The target is a DUF433 domain-containing protein from the Bacteroidota/Chlorobiota group.

Target sequence: MPNVNFTGFNRIVADPEYCDGQPRIEGTRITVGAILSYLAGGMNVEQIVQAYPKLSSGDVYEAIAFAAAHFRDRYLPLKLTPAAA

Starting minibinder sequence: SQEEIAELERIIRALSALIPIVERSIARMEAEGLPEYVGTIAAAKTLVRVLKGERKKAKKELREKRAAQ

Predicted structure:
Amino acid sequence: MPNVNFTGFNRIVADPEYCDGQPRIEGTRITVGAILSYLAGGMNVEQIVQAYPKLSSGDVYEAIAFAAAHFRDRYLPLKLTPAAA
Amino acid sequence: SQEEIAELERIIRALSALIPIVERSIARMEAEGLPEYVGTIAAAKTLVRVLKGERKKAKKELREKRAAQ
């Protein structure tokens, strides 16, 4: 089983009273789920960063690492919807 | 630099870990065959394509950085 170490990407926070406790990029309202939705809509990392200037490419990669650690062998959430252009 | 190489290695590991998880989800949804999964399957397939593209790019950059060492 692959181990994903995201210790070097401590940019993800969760607060039960904010964004319904969803993991998000620190300093933004952009959740890990939103980033996955942007990718599932066909955006690459560069396009995401250009569209959402508060994000760095490192934030997007950290969200990917977090999703891998969280979802492991679980079913991926079905609500992935393409982001608006 | 060694920091850039380490970051690229972490990126590749993250992508390599997520891709098979998404692929298994696609396979499960296709096996179930419910009509409401059609849009989600298409989105998940796009996600795999994008992640694989990012991994290919990261692997290329890693090779270039190692060669410059």

All structures here were modeled, and every effect on binding is a prediction rather than a measurement.

## Step 1: Arg49→Tyr

Arg49, on the binder's second helix, only grazed the target's Gly42. Predicted affinity for the target fell after Arg49→Tyr, and the starting design remained the incumbent. The variant could not be placed reliably on the target, which the loss of so faint a contact does not explain.

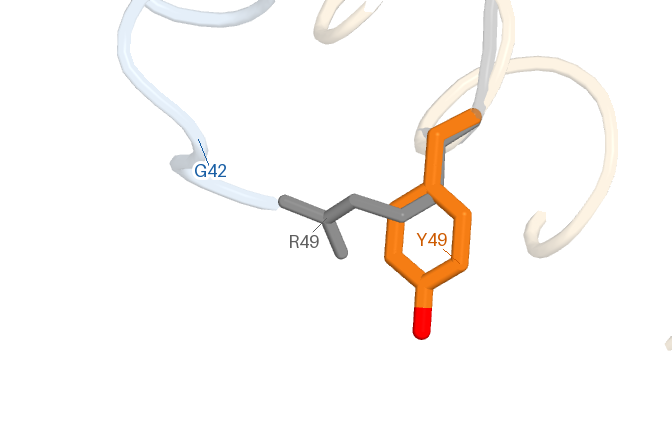
Arg49→Tyr beside the target's Gly42, with the old side chain in gray, the new one in orange and the target in blue. Throughout, dashed lines are the polar contacts of just the one model drawn; the text goes by what most predictions agree on, which may be fewer bonds.

## Step 2: Ile11→Met

Ile11, on the binder's first helix, rested against the target's Tyr61. The Ile11→Met form was predicted to perform on a par with the incumbent and was not kept. Met11 still met Tyr61, as the binder's Leu15 now did too, but its Glu54 lost a hydrogen bond to the backbone of target Val45. Gain and loss may have canceled.

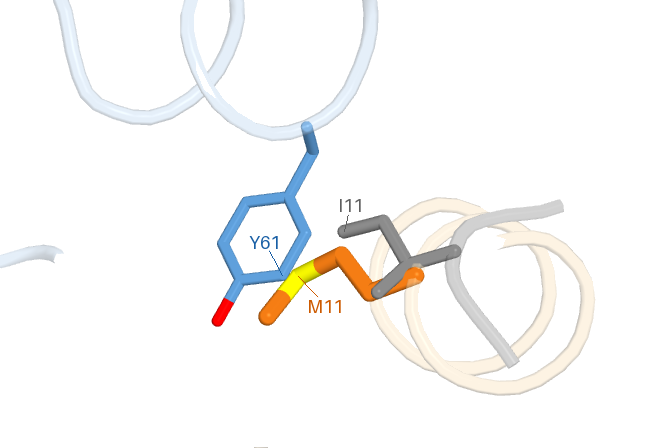
Ile11→Met beside the target's Tyr61.

## Step 3: Arg28→Ala

Arg28, on the first helix, lay against the target's Tyr75. In this binder, Arg28→Ala reduced predicted binding and was dropped. No dependable binding arrangement emerged. Alanine probably lacked the reach or the charge to engage this part of the target.

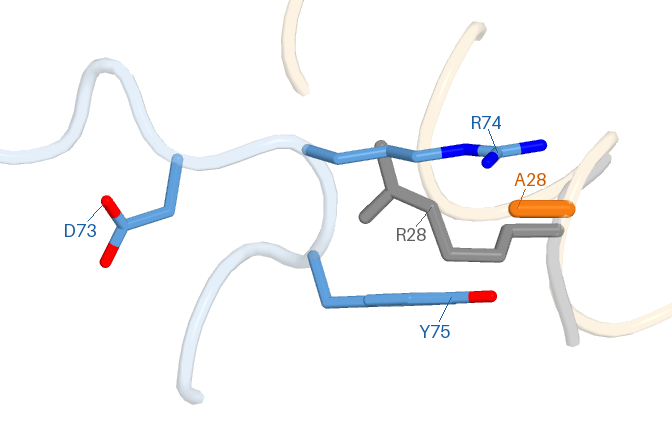
Arg28→Ala with the target's Asp73, Arg74 and Tyr75.

## Step 4: Glu7→Arg + Arg49→Lys

Glu7, on the first helix, had no lasting target contact, while Arg49 brushed the target's Gly42. Computed affinity improved after Glu7→Arg + Arg49→Lys, making this the new incumbent. Neither new residue touched the target consistently, and the binder's Met29 lost contact with target Tyr75, so the contacts leave the gain unexplained.

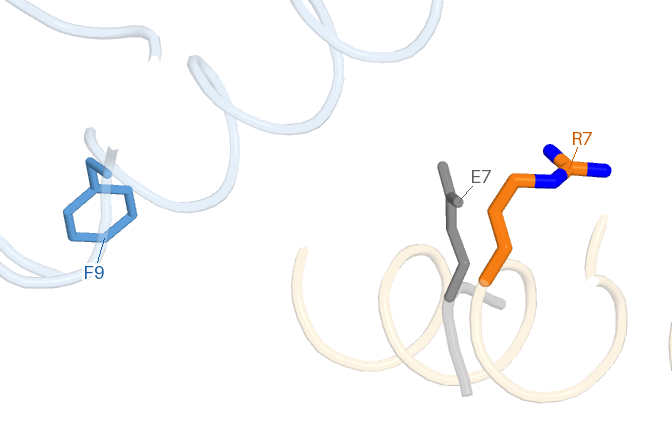
Glu7→Arg with the target's Phe9.

## Step 5: Ile21→Leu

Ile21, on the first helix, touched the target's Ala68 and Arg72. The Ile21→Leu form was predicted to perform better than the incumbent and replaced it. Leu21 kept Ala68 but traded Arg72 for Phe71. Leucine branches farther from the backbone, which may have let it fit against that aromatic ring.

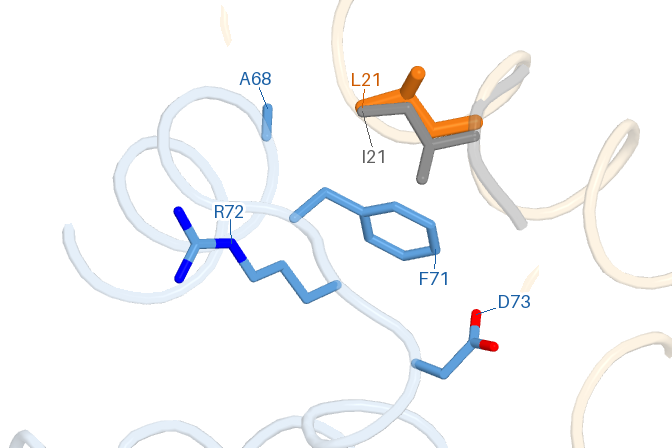
Ile21→Leu with the target's Ala68, Phe71, Arg72 and Asp73.

## Step 6: Ile11→Met + Leu21→Ile

Ile11 contacted the target's Tyr61, and Leu21 its Ala68 and Phe71. Ile11→Met + Leu21→Ile sharply reduced modeled binding, and the incumbent stood. The variant's position on the target was uncertain. Giving up Leu21 probably contributed, but both new residues had been tolerated separately, so the size of the loss is unexplained.

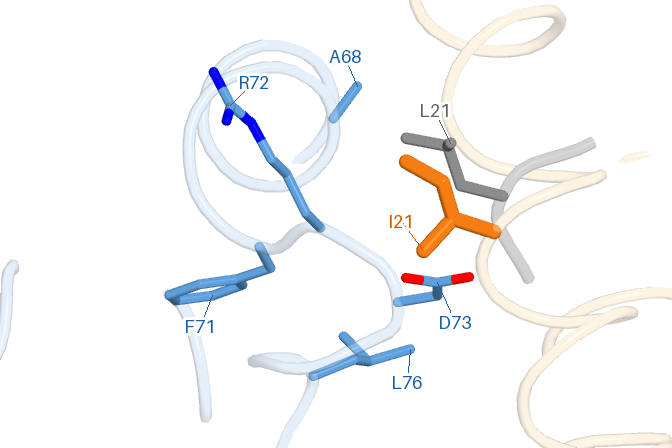
Leu21→Ile with target residues including Ala68, Phe71 and Arg72.

## Step 7: Lys49→Arg

The binder's Lys49 had no regular partner on the target. Predicted affinity was essentially unchanged after Lys49→Arg, so lysine stayed. The restored arginine again skimmed target Gly42. Because this reversal made little difference, Arg7 is the likelier source of the gain in step 4.

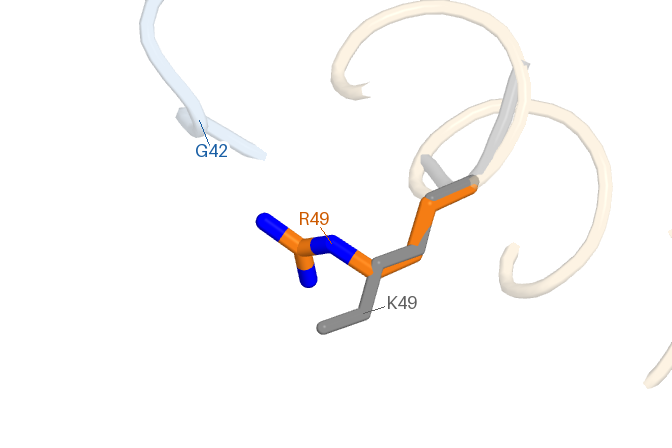
Lys49→Arg beside the target's Gly42.

## Step 8: Thr46→Val

Thr46, on the second helix, sat against the target's Ala40. The Thr46→Val form was predicted to perform far worse than the incumbent and was discarded. Val46 still touched Ala40, so the contacts do not account for the drop. These side chains are nearly the same shape, which suggests that threonine's hydroxyl mattered.

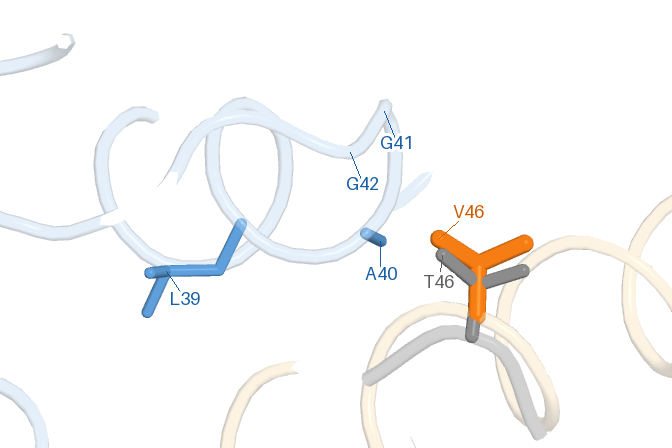
Thr46→Val with the target's Leu39, Ala40, Gly41 and Gly42.

## Step 9: Val22→Arg

Val22, on the first helix, met Leu76 in a target loop. In this binder, Val22→Arg greatly reduced expected binding and was rejected. Modeling gave no trustworthy complex. A long, charged side chain probably suited this small hydrophobic contact poorly.

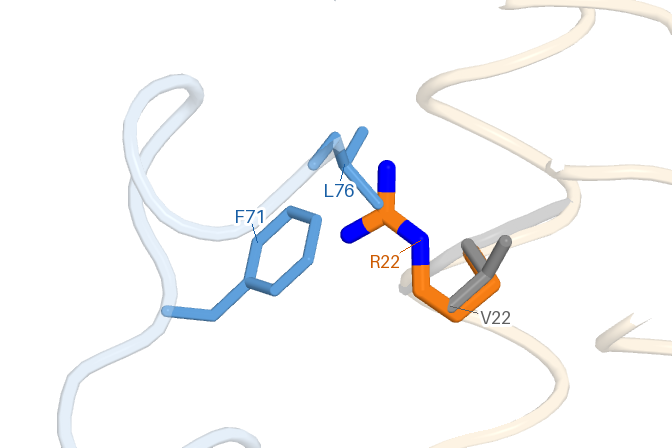
Val22→Arg, laid onto the earlier design's pose, with the target's Phe71 and Leu76.

## Step 10: Val50→Glu

Val50, on the second helix, lay over Gly42 in a target loop. Predicted affinity fell steeply after Val50→Glu, and valine stayed. The variant had no convincing placement. Glycine lets a neighbor approach the backbone closely, where a carboxylate might lose its water without finding a compensating partner.

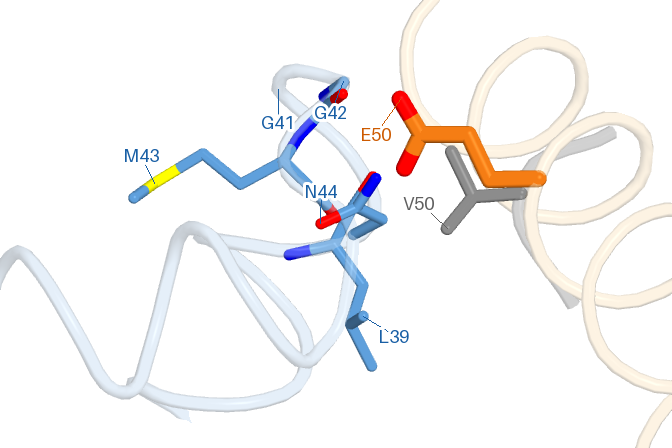
Val50→Glu, laid onto the earlier design's pose, with target residues including Leu39, Gly42 and Met43.

## Step 11: Leu18→Phe

Leu18, on the first helix, nestled against Ile64, Ala67 and Ala68 of a target helix. The Leu18→Phe form performed worse than the incumbent in the prediction and was set aside. Phe18 kept those partners and added target Leu36 and Leu76, but the binder's Leu21 lost target Phe71. The ring may have won its extra contacts by disturbing a better fit next door.

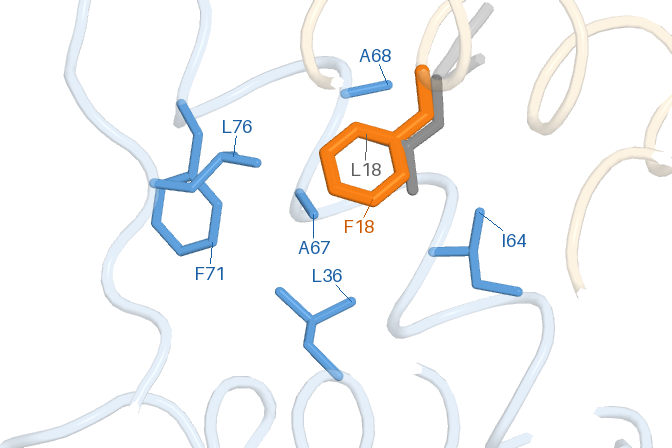
Leu18→Phe with the target's Leu36, Ile64, Ala67, Ala68, Phe71 and Leu76.

## Step 12: Leu47→Pro + Val50→Met

On the second helix, Leu47 touched the target's Leu39 and Ala40, and Val50 its Gly42. Leu47→Pro + Val50→Met reduced computed binding and was not adopted. The binder sat differently, with Pro47 against target Ala68 and Ala69 and Met50 against target Arg72. Proline tends to disrupt helices and may have prompted the move, but neither change was tested alone.

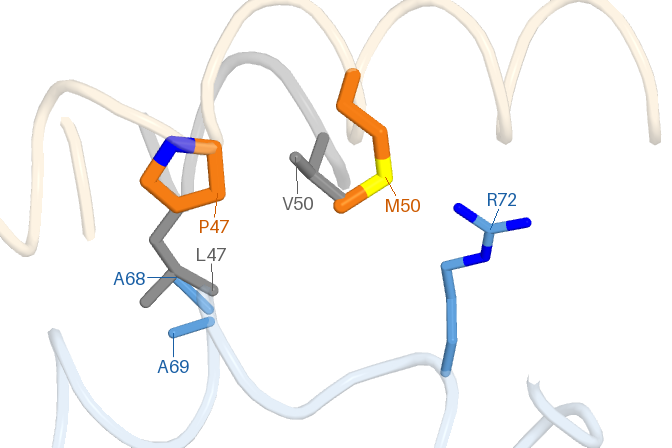
Leu47→Pro + Val50→Met, with the old binder laid onto the new pose, beside the target's Ala68, Ala69 and Arg72.

## Step 13: Ala14→Phe + Leu21→Met

On the first helix, Ala14 faced the target's Ala65, while Leu21 met its Ala68 and Phe71. Modeled affinity was much lower after Ala14→Phe + Leu21→Met, and neither was kept. The binding geometry was unresolved. A ring may have crowded the close alanine-to-alanine contact, although Met21 could also have contributed.

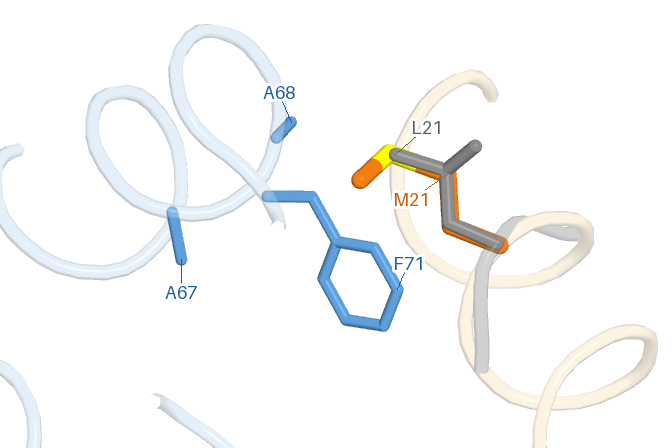
Leu21→Met, laid onto the earlier design's pose, with the target's Ala67, Ala68 and Phe71.

## Step 14: Ala14→Val + Leu47→Phe

Ala14 adjoined the target's Ala65, and Leu47 its Leu39 and Ala40. The Ala14→Val + Leu47→Phe form was predicted to perform far worse than the incumbent, which stayed. It could not be positioned with confidence. Both changes added bulk within the interface, and either might have held the surfaces apart.

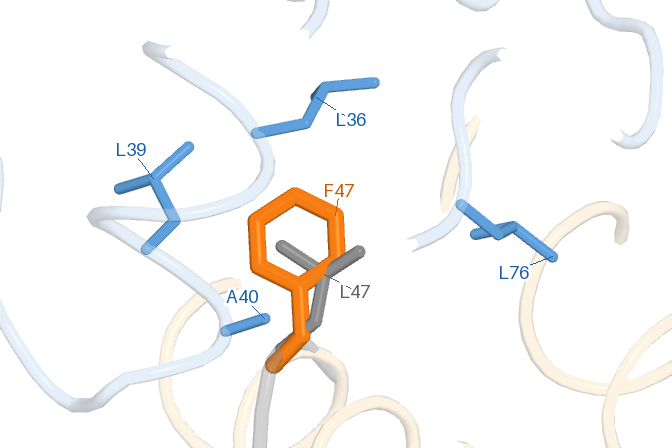
Leu47→Phe, laid onto the earlier design's pose, with the target's Leu36, Leu39, Ala40 and Leu76.

## Step 15: Val50→Phe

Val50 covered the target's Gly42. In this binder, Val50→Phe strongly reduced predicted binding and was dropped. No reliable complex was found. Taken with the glutamate result, this suggests that the position needed a side chain that was compact as well as nonpolar.

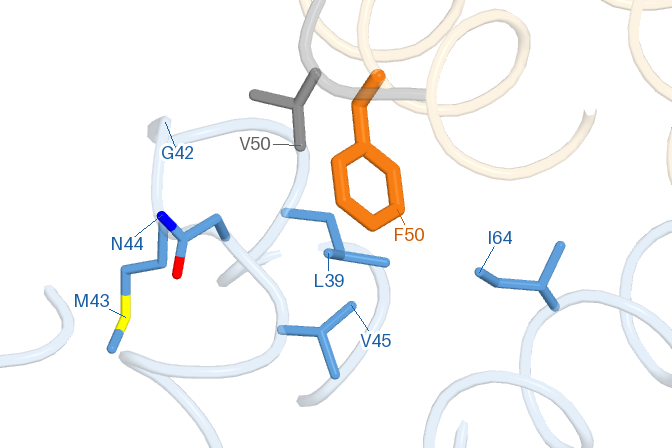
Val50→Phe with target residues including Leu39, Gly42, Val45 and Ile64.

## Step 16: Ala14→Ile

Ala14 sat against the target's Ala65. Expected affinity dropped sharply after Ala14→Ile, so alanine remained. Where the variant would sit was unclear. This single change suggests that there was little room between the binder and target helices, consistent with the losses in steps 13 and 14.

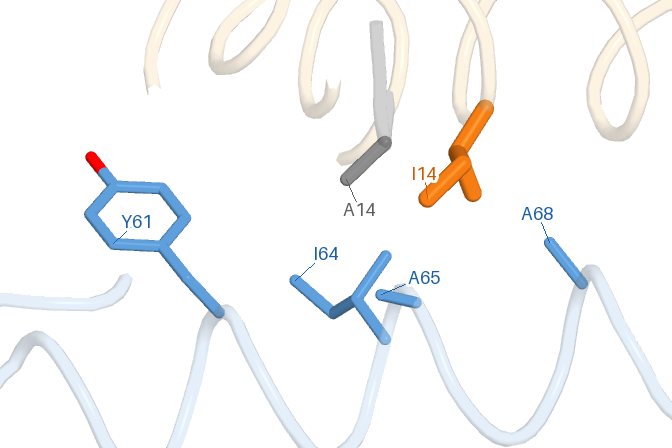
Ala14→Ile with the target's Tyr61, Ile64, Ala65 and Ala68.

## Step 17: Ala44→Lys

Ala44, on the second helix, made no sustained contact with the target. The Ala44→Lys form was predicted to perform better than the incumbent and took its place. Lys44 reached the target's loop residues Leu76 and Leu78. Its hydrocarbon stem probably supplied nonpolar contact while its charged tip could remain in water.

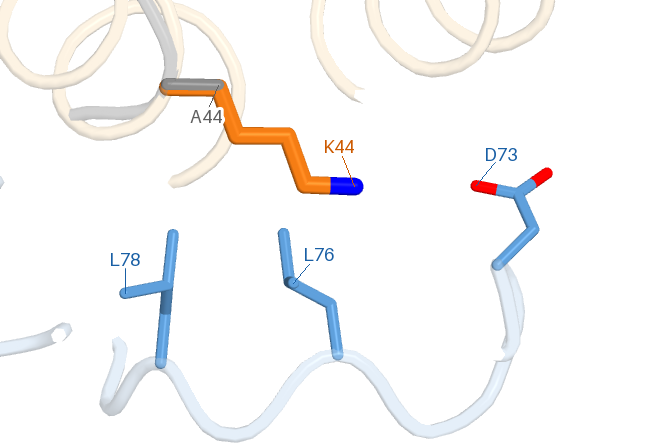
Ala44→Lys with the target's Asp73, Leu76 and Leu78.

## Step 18: Lys44→Arg

Lys44 lay along the target's Leu76 and Leu78. Lys44→Arg did not appreciably alter predicted binding, and lysine was retained. Arg44 touched Leu76 but not Leu78, suggesting that either long, positively charged side chain could serve.

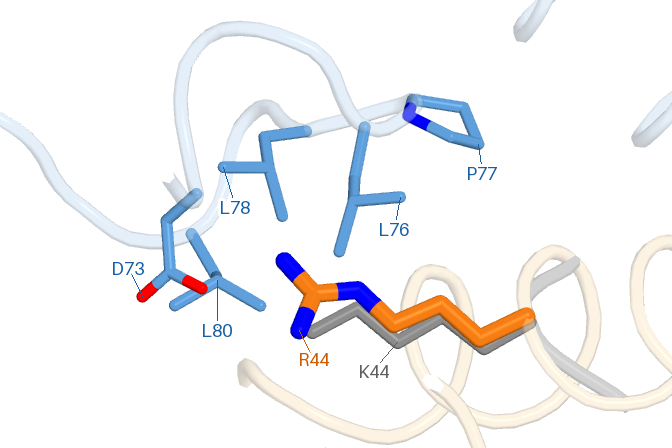
Lys44→Arg with target residues including Asp73, Leu76 and Leu78.

## The final design

The best design came from step 17 and carried Glu7→Arg + Ile21→Leu + Ala44→Lys + Arg49→Lys. It was predicted to bind far better than the starting design, and its interface was modeled with confidence.

Final sequence: SQEEIARLERIIRALSALIPLVERSIARMEAEGLPEYVGTIAAKKTLVKVLKGERKKAKKELREKRAAQ

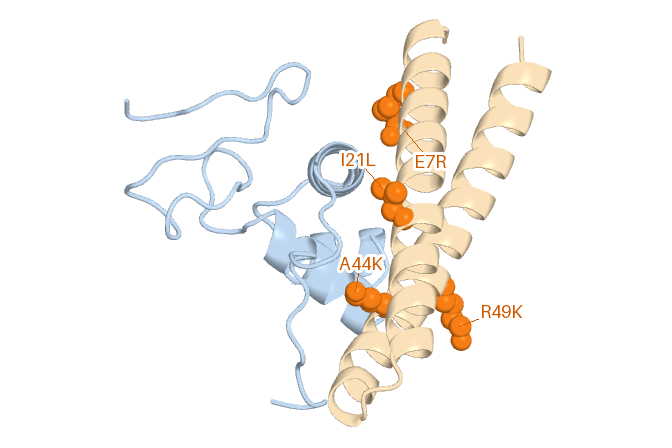
The whole final complex, with the target in pale blue, the binder in pale orange and the side chains that differ from the start as orange spheres.

## What this target wants

The predictions favor a closely fitted, mostly nonpolar face spread over both binder helices. On the first, Ile11 met target Tyr61, a small Ala14 faced target Ala65, and leucines at 15, 18 and 21 together covered target Ile64, Ala67, Ala68 and Phe71. On the second, Thr46, Leu47 and a compact Val50 covered target Leu39, Ala40 and Gly42, while Leu51 met target Ile64.

Polar contacts completed the final interface. The binder's Glu54 formed hydrogen bonds with target Tyr61 and the backbone of target Val45, while target Asp73 took a hydrogen bond from the binder's Ser25 and a salt bridge from its Arg28. The predictions also favor lysine or arginine at binder positions 44 and 49 and, less directly, arginine at 7.

They argue against bulk at binder position 14, phenylalanine at 18 or 50, tyrosine at 49, and replacing Val22 with arginine or Val50 with glutamate. Shortening Arg28 or removing the hydroxyl of Thr46 is likewise disfavored. Keeping Leu47 looks prudent, although it was only ever changed alongside another residue.